# Antibody Fv variants against a bacterial CBS domain-containing protein

Target, a bacterial CBS domain-containing protein: MLVENVMTPKEKLIVISPMSTVREALKLMKEHKVRSVIVDKNTEDGAYGLLTFKNILQSIVAEDGDIDLLNVYDIATTPAFSVSAKLDVKYAAKMMVQNSIKRLLVIDNNELYGILTMTDIIGILMDSVE

Starting Fv, numbered sequentially along each chain: VH: QVQLQQSDAELVKPGASVKISCKASGYRSTRYFIHWVKQKPEQGLEWIGYIIPANGIKKYNEKFKGKATLTADKSSSTAYMQLNSLTSEDSAVYFCKMSPYGYWGQGTTLTVSS VL: DIVMTQSQKFMSTSLGNRVSVTCKASQNILFFLAWFQQKPGQSPKTLIYSADIRFSGVPDRFTGSGSGTDFTLTINNVQSEDLAEYFCQQYLGMSLTFGGGTKLEIK

This is the structural model for those sequences.
């Protein structure tokens, strides 16, 4: 089972500019009912990032950050952890467990193909139990 | 209180270069984007590019590659735009603009005249 | 490039009236739209960002609305100090583009 067979494809992903405010990121997450957004590259050779509820909780709530004075670039994880679309899903799961992460971007040749979540992989395992 | 202070107006000859500054003050974050914008009355507002002063990462509008060079000095919170090989088409008011805060500098008038 | 179109170059109104300045994007830009006010001889001043959020210090008679491709800046109870040019700007991606502007005159 390859990552590309399990992942959420790029067409369903929400991408935000790194220069957007945290308020704008929250508005986007609320509107699309998502818990993470992909942070676009700031240069052609740059890396994609990931902004999650954890980033926001840490920077805004725990550290008393201002959602109008911080941008996505300030608080997002850049580069985001990533895997190839052609990787076997079990190795992606191992990477998630070893690094205590729930989400991996799917990137080949510096191009975004999708996102793989721990929930996506667990769903496959649950289906196999029957 | 966030302020963007630009350098004074410039009168220069064709073929010369000029370097315009934009100093940021009164903000809490050190990671912001400084955009540069050109304004001619008949042509409206035109985006030149941005720079992140904290690390020097930059992006240019393709139309301004080779014309504009963006740099920054993070220790002084100052961004710079150098314009090269000046012609009368470069005569304009140039603004710096901060993201995410939506603040604008006061503008720097550049006049390129023989 | 995302093209921003302000179809009305000039608008004329009277004190106390309500005016609406429109802006159209060539593609869906979600809510990543800002409005600026520029008075003669001055730098632009941010009025609205995120399509409908007033910037600090902006009077509540300025409101923004719309999403996707069609956006409106509404000025209620127009005052003499509202004589200015109004621009929209998209910031969906890393490149900015601006509308051509709408000049508001007060009779």
């Amino acid at each position: 089972m390859l990552v590309e067979n399990v992942m959420t494809p790029k067409e369903k992903l929400i991408v935000i500019s790194p220069m957007s405010t945290v308020r704008e990121a929250l508005k986007l997450m609320k509107e699309h009912k998502v818990r993470s957004v992909i942070v676009d590259k700031n240069t052609e050779d740059g890396a994609y990032g990931l902004l999650t509820f954890k980033n926001i909780l840490q920077s805004i709530v725990a550290e008393d950050g201002d959602i109008d004075l911080l941008n996505v670039y300030d608080i997002a994880t850049t580069p985001a952890f990533s895997v190839s679309a052609k990787l076997d899903v079990k190795y992606a799961a191992k990477m998630m467990v070893q690094n205590s992460i729930k989400r991996l971007l799917v990137i080949d040749n510096n191009e975004l193909y999708g996102i793989l979540t721990m929930t996506d992989i667990i769903g496959i395992l649950m289906d196999s139990v029957e | 209180q966030v302020q963007l202070q630009q350098s004074d107006a410039e009168l220069v000859k064709p073929g010369a270069s000029v370097k315009i500054s934009c100093k940021a003050s009164g903000y809490r974050s050190t990671r912001y984007f400084i955009h540069w914008v050109k304004q001619k009355p008949e042509q409206g507002l035109e985006w030149i590019g941005y720079i992140i002063p904290a690390n020097g990462i930059k992006k240019y509008n393709e139309k301004f590659k080779g014309k504009a060079t963006l740099t920054a000095d993070k220790s002084s919170s100052t961004a710079y735009m150098q314009l090269n090989s000046l012609t009368s088409e470069d005569s304009a008011v140039y603004f710096c603009k901060m993201s995410p805060y939506g603040y604008w500098g006061q503008g720097t008038t550049l006049t390129v005249s023989s | 490039d995302i093209v921003m179109t302000q179809s009305q170059k000039f608008m004329s109104t009277s004190l106390g009236n309500r005016v609406s300045v429109t802006c159209k994007a060539s593609q869906n830009i979600l809510f990543f739209l800002a409005w600026f006010q520029q008075k003669p001889g001055q730098s632009p001043k941010t009025l609205i960002y995120s399509a409908d959020i007033r910037f600090s210090g902006v009077p509540d008679r300025f409101t923004g609305s719309g999403s996707g491709t069609d956006f409106t800046l509404t000025i209620n109870n127009v005052q003499s100090e509202d004589l200015a040019e109004y621009f929209c700007q998209q910031y969906l991606g890393m490149s900015l583009t601006f509308g051509g502007g709408t000049k508001l005159e007060i009779k």

All structures and effects on binding described here are computed, not measured.

## Heavy-chain Asn55Ser + light-chain Phe32Arg

With the starting Fv as the template, heavy-chain Asn55Ser + light-chain Phe32Arg gives a much poorer predicted binder. In the template, heavy-chain Asn55 (CDR-H2) hydrogen-bonds to target Tyr73, and light-chain Phe32 (CDR-L1) rests against target Ile16 and Glu24. The mutant cannot be placed reliably. Serine may be too short for the bond, and arginine may suit the partly nonpolar site badly despite the nearby acid.

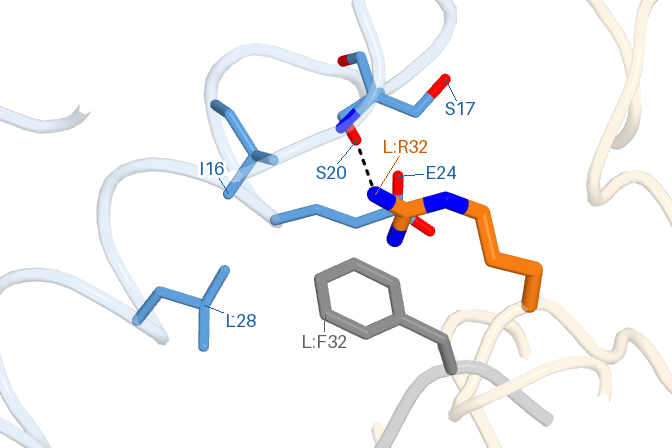
Light-chain Phe32Arg, with the old side chain in gray, the new one in orange and target residues, including Ile16, Glu24 and Leu28, in blue. Only one of the repeated predictions is pictured each time, with dashes for its possible hydrogen bonds; some don't hold up in repeat predictions, and the text doesn't count them.

## Heavy-chain Tyr101Ile + light-chain Tyr91Phe

Heavy-chain Tyr101Ile + light-chain Tyr91Phe is a far poorer predicted binder, with no dependable docking. Heavy-chain Tyr101 (CDR-H3) only grazes target Asp68, whereas light-chain Tyr91 (CDR-L3) lies against target Glu24 and hydrogen-bonds to it. Phenylalanine lacks the hydroxyl for that bond, a plausible cause, although the heavy-chain replacement may contribute.

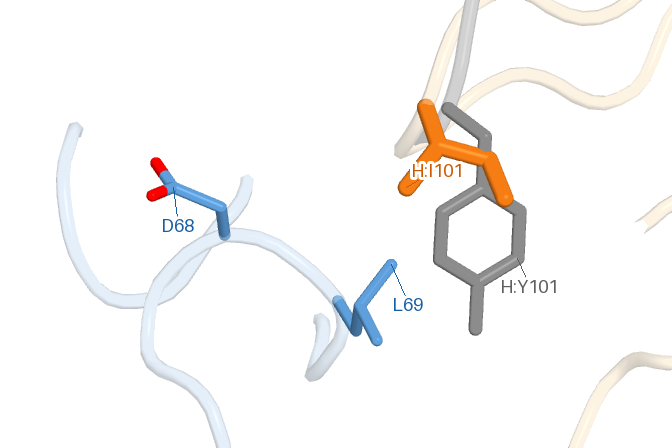
Heavy-chain Tyr101Ile beside target Asp68 and Leu69.

## Heavy-chain Tyr50Phe + Ile52Ala

Heavy-chain Tyr50Phe + Ile52Ala, both in CDR-H2, yields a comparable predicted binder, and the template stays. Position 50 trades a hydrogen bond to the backbone of target Asn42 for nonpolar contact with target Met19. Alanine at 52 loses the isoleucine's contact with target Tyr73. Either the gain offsets the losses or these contacts matter little.

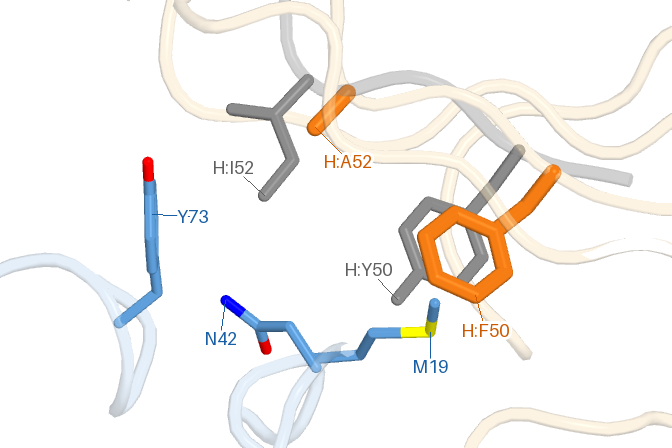
Heavy-chain Tyr50Phe + Ile52Ala with target Met19, Asn42 and Tyr73.

## Heavy-chain Ser29Tyr + light-chain Leu92Phe

Heavy-chain Ser29Tyr + light-chain Leu92Phe makes a better predicted binder and becomes the template. Heavy-chain position 29 (CDR-H1) gives up a hydrogen bond to target Asp74. The tyrosine instead bonds to the backbone of target Asp66 and lies across that residue and target Leu69 and Leu70. Heavy-chain Tyr27 and Tyr50 also gain contact with target Leu69 and Met19, respectively.

Light-chain position 92 (CDR-L3) merely brushes target Ser17 before and after. The tyrosine is therefore the likelier contributor, though neither replacement is tested alone.

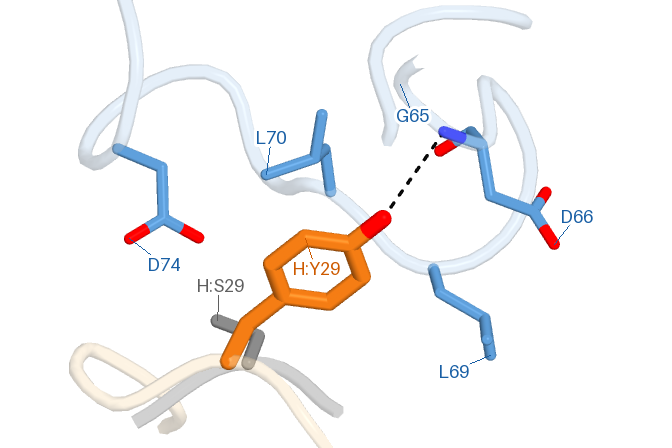
Heavy-chain Ser29Tyr among target Asp66, Leu69, Leu70 and Asp74.

## Light-chain Phe31Arg + Gly93Pro

A poorer predicted binder results from light-chain Phe31Arg + Gly93Pro. The ring of light-chain Phe31 (CDR-L1) spans target Glu24, Lys27, Leu28 and Glu31 on a helix. Arginine forms a salt bridge with target Glu31, but covers less of the helix and brings a positive charge close to target Lys27.

The proline in CDR-L3 adds a backbone hydrogen bond to target Ser17, while light-chain Ser50 loses its bond to target Lys27 and heavy-chain Tyr50 leaves target Met19. The new polar contacts apparently do not repay these losses.

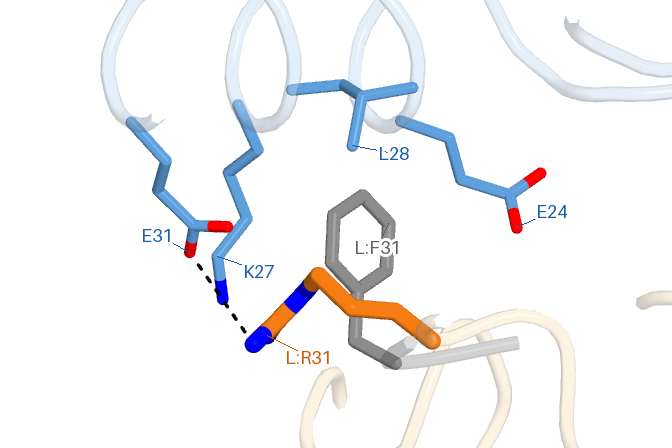
Light-chain Phe31Arg facing target Glu24, Lys27, Leu28 and Glu31.

## Light-chain Leu30Tyr + Met94Thr

The mutant carrying light-chain Leu30Tyr + Met94Thr is a better predicted binder, and both replacements enter the template. Leucine at 30 (CDR-L1) scarcely reaches target Leu28, but the larger tyrosine settles against target Ile14, Leu28 and His32. Threonine at 94 (CDR-L3) keeps contact with target Ser17 and Pro18 while releasing Met19. Heavy-chain Tyr50 gains a further hydrogen bond to target Asn42. The ring's wider coverage may explain the improvement, but the threonine could share in it.

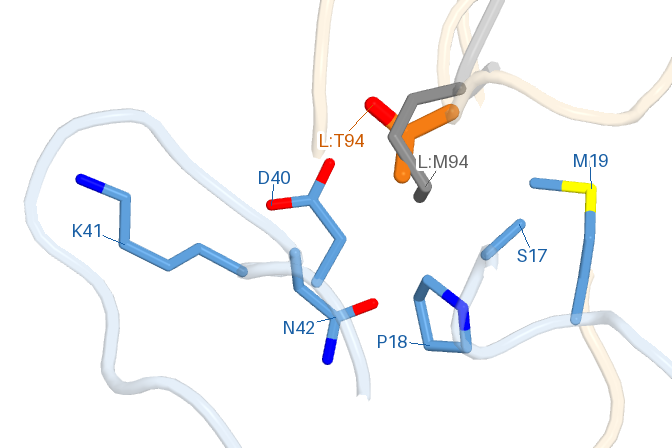
Light-chain Met94Thr near target Ser17, Pro18, Met19 and Asn42.

## Heavy-chain Tyr29Asp + light-chain Tyr91Arg

Heavy-chain Tyr29Asp + light-chain Tyr91Arg produces a much poorer predicted binder. Aspartate loses the tyrosine's hold on target Asp66, Leu69 and Leu70, and its charge probably suits that acidic loop badly. Arginine forms a salt bridge with target Glu24 and bonds to the backbone of target Met19, in place of the ring contact and neutral hydrogen bond at Glu24. Heavy-chain Arg31 and Ser99 lose contact with target Tyr73 and Met19, respectively. An attractive charge pair is not enough to rescue this combination.

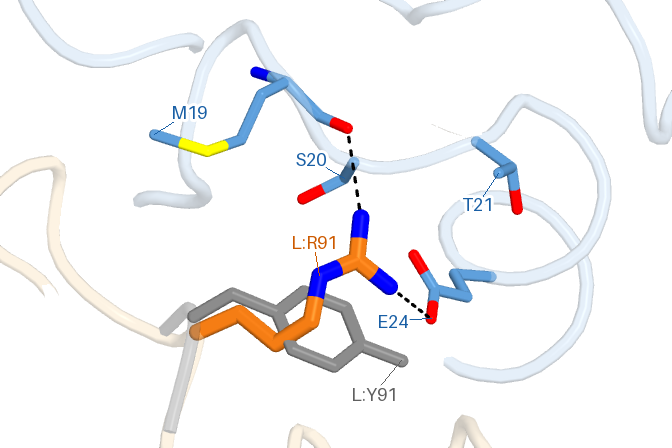
Light-chain Tyr91Arg with target Met19, Ser20, Thr21 and Glu24.

## Heavy-chain Phe33Glu + Asn55Trp

With heavy-chain Phe33Glu + Asn55Trp, the Fv is a far poorer predicted binder, and its position on the target is uncertain. Heavy-chain Phe33 (CDR-H1) normally nestles among target Pro18, Met19 and Tyr73, where burying a carboxylate is likely to be costly. Tryptophan also puts a bulky ring where asparagine hydrogen-bonds to target Tyr73. Either replacement could be responsible.

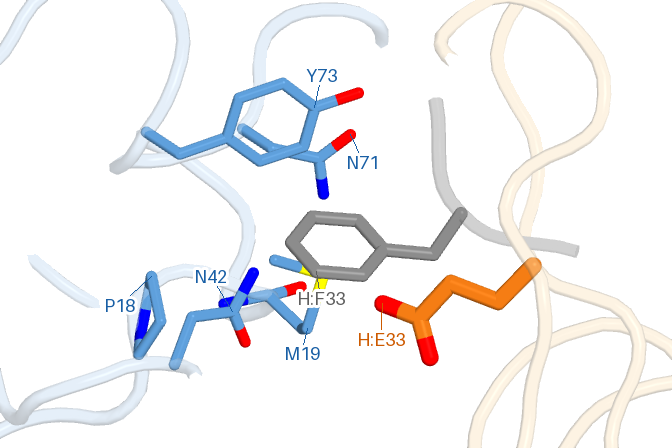
Heavy-chain Phe33Glu beside target Pro18, Met19 and Tyr73.

## Light-chain Phe32Leu + Thr94Lys

Light-chain Phe32Leu + Thr94Lys is a poorer predicted binder than the template. The phenylalanine contacts target Ile16, Glu24 and Leu28, of which leucine retains only Glu24. Lysine reaches target Asp40 for a salt bridge but abandons target Ser17 and Pro18. Light-chain Tyr30 also loses target Ile14, and heavy-chain Ser99 loses target Met19. The reduced packing seems to outweigh the added charge pair.

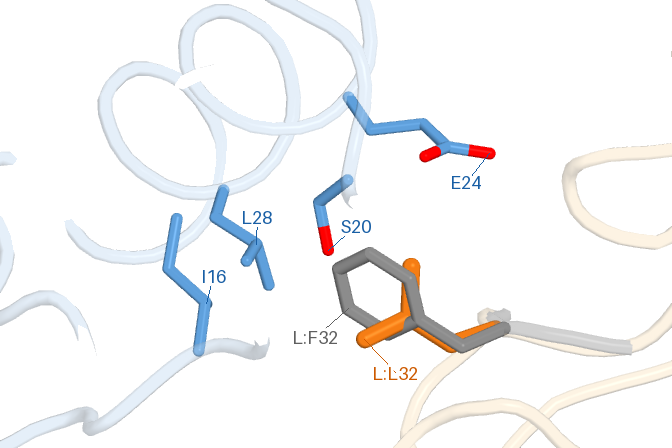
Light-chain Phe32Leu with target Ile16, Glu24 and Leu28.

## Heavy-chain Tyr50Arg + Ser99Thr

Combining heavy-chain Tyr50Arg + Ser99Thr gives a poorer predicted binder. Arginine preserves the hydrogen bond to the backbone of target Asn42, but not the tyrosine's other bond to that residue or its contact with target Met19. In CDR-H3, threonine at 99 also loses Met19, and neighboring heavy-chain Pro100 parts from target Thr21. Both replacements thus loosen the fit around the target methionine, which may account for the decline.

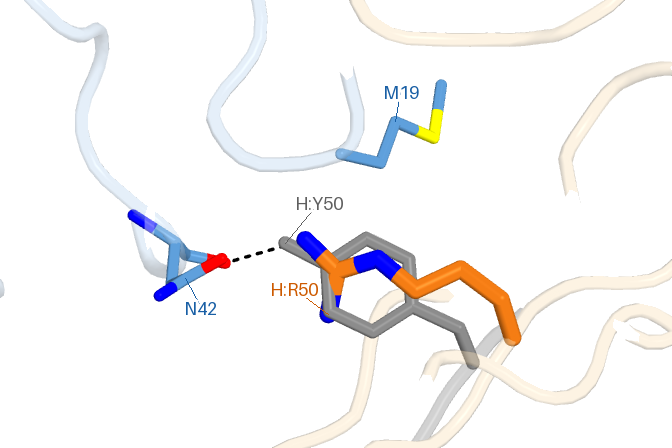
Heavy-chain Tyr50Arg next to target Met19 and Asn42.

## Heavy-chain Arg28Lys + Phe33Leu

Heavy-chain Arg28Lys + Phe33Leu, both in CDR-H1, is a much poorer predicted binder. In the template, the arginine hydrogen-bonds to the backbone of target Asp64, and the phenylalanine meets target Pro18, Met19 and Tyr73. No trustworthy complex emerges for the mutant, so its contacts are unknown. Charge and hydrophobicity are conserved, which suggests that the shape of the ring, the guanidinium group or both matters.

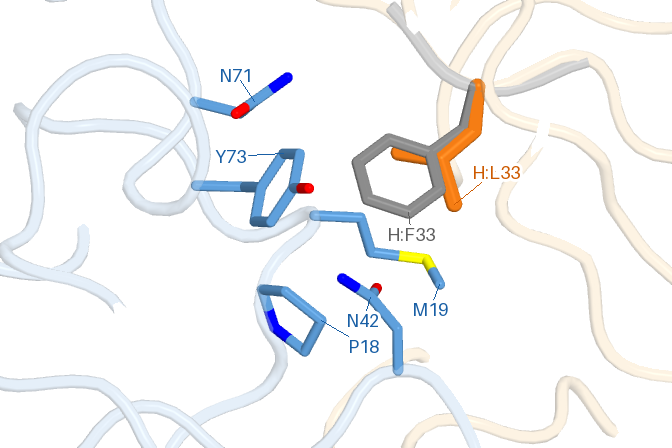
Heavy-chain Phe33Leu, overlaid on the template's pose, with target Pro18, Met19 and Tyr73.

## Heavy-chain Tyr29Met + Phe33Ala

A far poorer predicted binder comes from heavy-chain Tyr29Met + Phe33Ala, again without a reliable placement. Methionine cannot reproduce the tyrosine's hydrogen bond to the backbone of target Asp66, and alanine is presumably too small to span target Pro18, Met19 and Tyr73. Every mutant lacking heavy-chain Phe33 fares this badly, which implicates the ring, although each carries a second replacement.

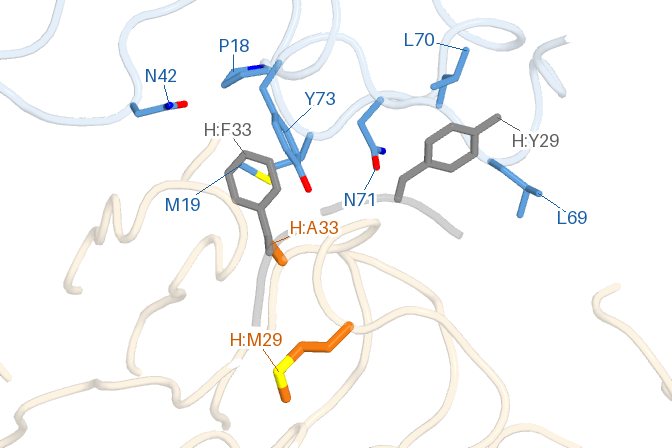
Heavy-chain Tyr29Met + Phe33Ala with target Pro18, Met19, Leu69, Leu70 and Tyr73.

## Heavy-chain Tyr29Ser + Tyr101Pro

Heavy-chain Tyr29Ser + Tyr101Pro leaves the Fv a poorer predicted binder. Both template tyrosines lean on target Leu69, and the one at 29 also engages target Asp66 and Leu70. Neither new residue keeps a stable contact, and heavy-chain Ser99 loses target Met19, perhaps because proline reshapes CDR-H3. A new salt bridge between heavy-chain Arg31 and target Asp74 appears insufficient to compensate.

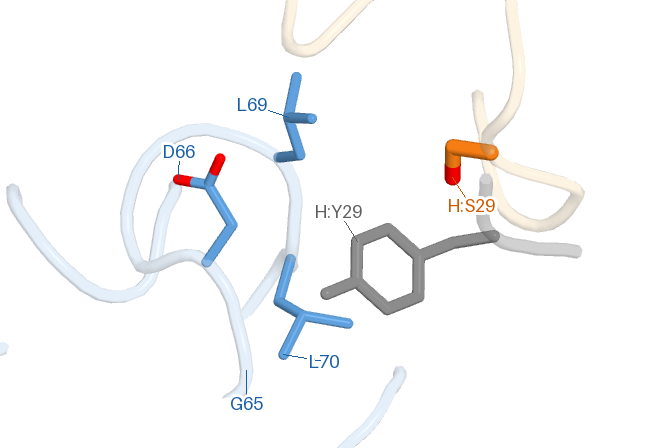
Heavy-chain Tyr29Ser near target Asp66, Leu69 and Leu70.

## Heavy-chain Tyr29Leu + light-chain Tyr30Met

The pair heavy-chain Tyr29Leu + light-chain Tyr30Met yields a poorer predicted binder. Leucine still touches target Leu69 and Leu70, but loses the hydrogen bond and packing at target Asp66. Methionine loses target Ile14 and only skims Leu28 and His32. Elsewhere, light-chain Gly93 gains a backbone bond to target Ser17, and heavy-chain Ser99 loses target Met19. Hydrophobicity alone seems an inadequate substitute for tyrosine at one or both sites.

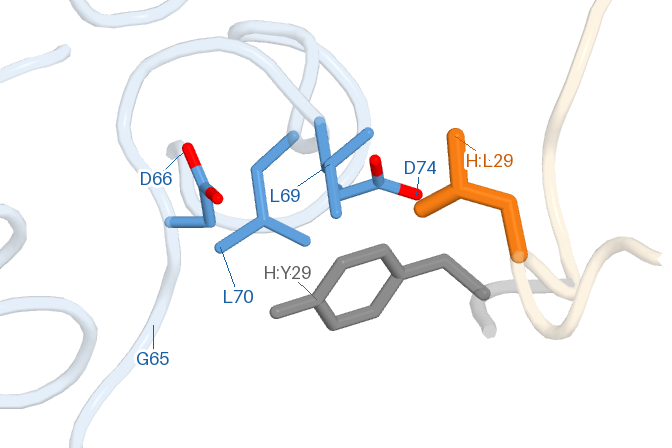
Heavy-chain Tyr29Leu with target Asp66, Leu69, Leu70 and Asp74.

## Heavy-chain Ile57Ala + light-chain Phe92Tyr

As a predicted binder, heavy-chain Ile57Ala + light-chain Phe92Tyr is about equal to the template, which is retained. Alanine in CDR-H2 gives up most of the contact with target Asn42, and heavy-chain Tyr50 loses a hydrogen bond there, but heavy-chain Ile52 now touches that residue. The new light-chain tyrosine turns a marginal contact into a hydrogen bond to the backbone of target Val15. These small changes may cancel.

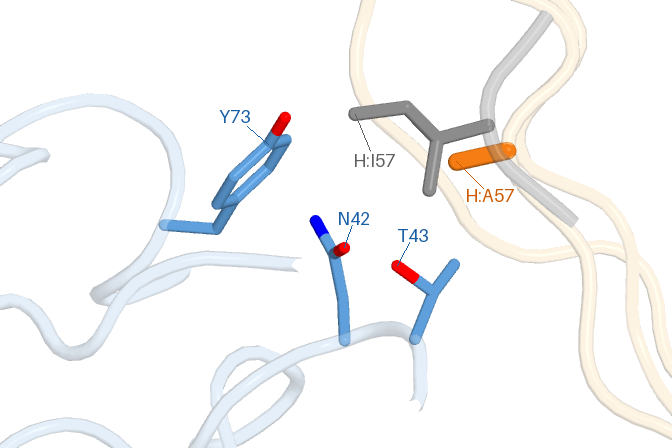
Heavy-chain Ile57Ala beside target Asn42, Thr43 and Tyr73.

## Heavy-chain Arg31Lys + Tyr101Leu

Heavy-chain Arg31Lys + Tyr101Leu is a better predicted binder and takes over as the template. Lysine in CDR-H1 keeps the arginine's backbone hydrogen bond to target Asn71 and its contacts with target Tyr73 and Asp74. Leucine, like the tyrosine before it, sits against target Leu69. Heavy-chain Tyr29 even loses its packing against target Asp66, so the contacts do not explain the gain.

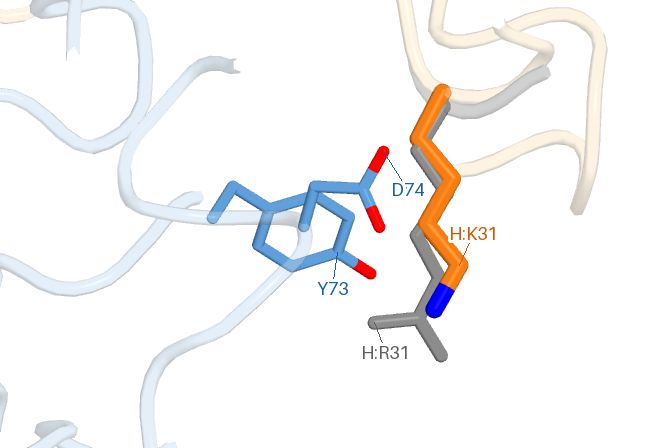
Heavy-chain Arg31Lys with target Tyr73 and Asp74.

## Heavy-chain Ser29Tyr + Arg31Lys + Tyr101Leu with light-chain Leu30Tyr + Leu92Phe + Met94Thr

The best design overall carries these six replacements. It is a far better predicted binder than the starting Fv, and its interface is modelled with confidence.

Final Fv: VH: QVQLQQSDAELVKPGASVKISCKASGYRYTKYFIHWVKQKPEQGLEWIGYIIPANGIKKYNEKFKGKATLTADKSSSTAYMQLNSLTSEDSAVYFCKMSPLGYWGQGTTLTVSS VL: DIVMTQSQKFMSTSLGNRVSVTCKASQNIYFFLAWFQQKPGQSPKTLIYSADIRFSGVPDRFTGSGSGTDFTLTINNVQSEDLAEYFCQQYFGTSLTFGGGTKLEIK

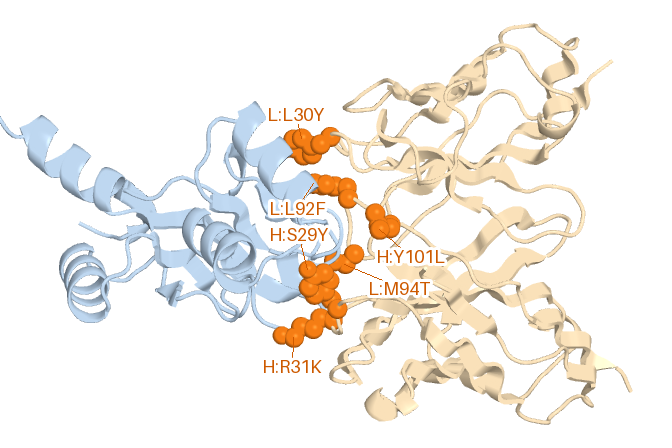
The whole final complex, with the target in pale blue, the binder in pale orange and side chains that differ from the start as orange spheres.

## What the predictions favor

The predictions favor aromatic side chains spread over the target's nonpolar patches, with hydrogen bonds at their edges. Because replacements come in pairs, preferences at single positions are inferences.

On the heavy chain, they favor Phe33 against target Pro18, Met19 and Tyr73, and Tyr29 covering target Leu69 and Leu70 while bonding to the Asp66 backbone. An aromatic residue at heavy-chain 50 suits target Met19. Heavy-chain Lys31 and Leu101 are favored together, while heavy-chain 52 and 57 each tolerate alanine in the pairs tried.

On the light chain, Tyr30, Phe31 and Phe32 cover the target helix from Glu24 to His32. Light-chain Ser50 and Tyr91 offer neutral hydrogen bonds to target Glu24, and the compact light-chain Thr94 fits against target Ser17 and Pro18.

The predictions disfavor shrinking the rings at heavy-chain 29 and 33 or light-chain 30 and 32, even to other hydrophobic residues. They also disfavor trading packing for charge: mutants with new salt bridges from light-chain 31, 91 or 94 are all poorer predicted binders.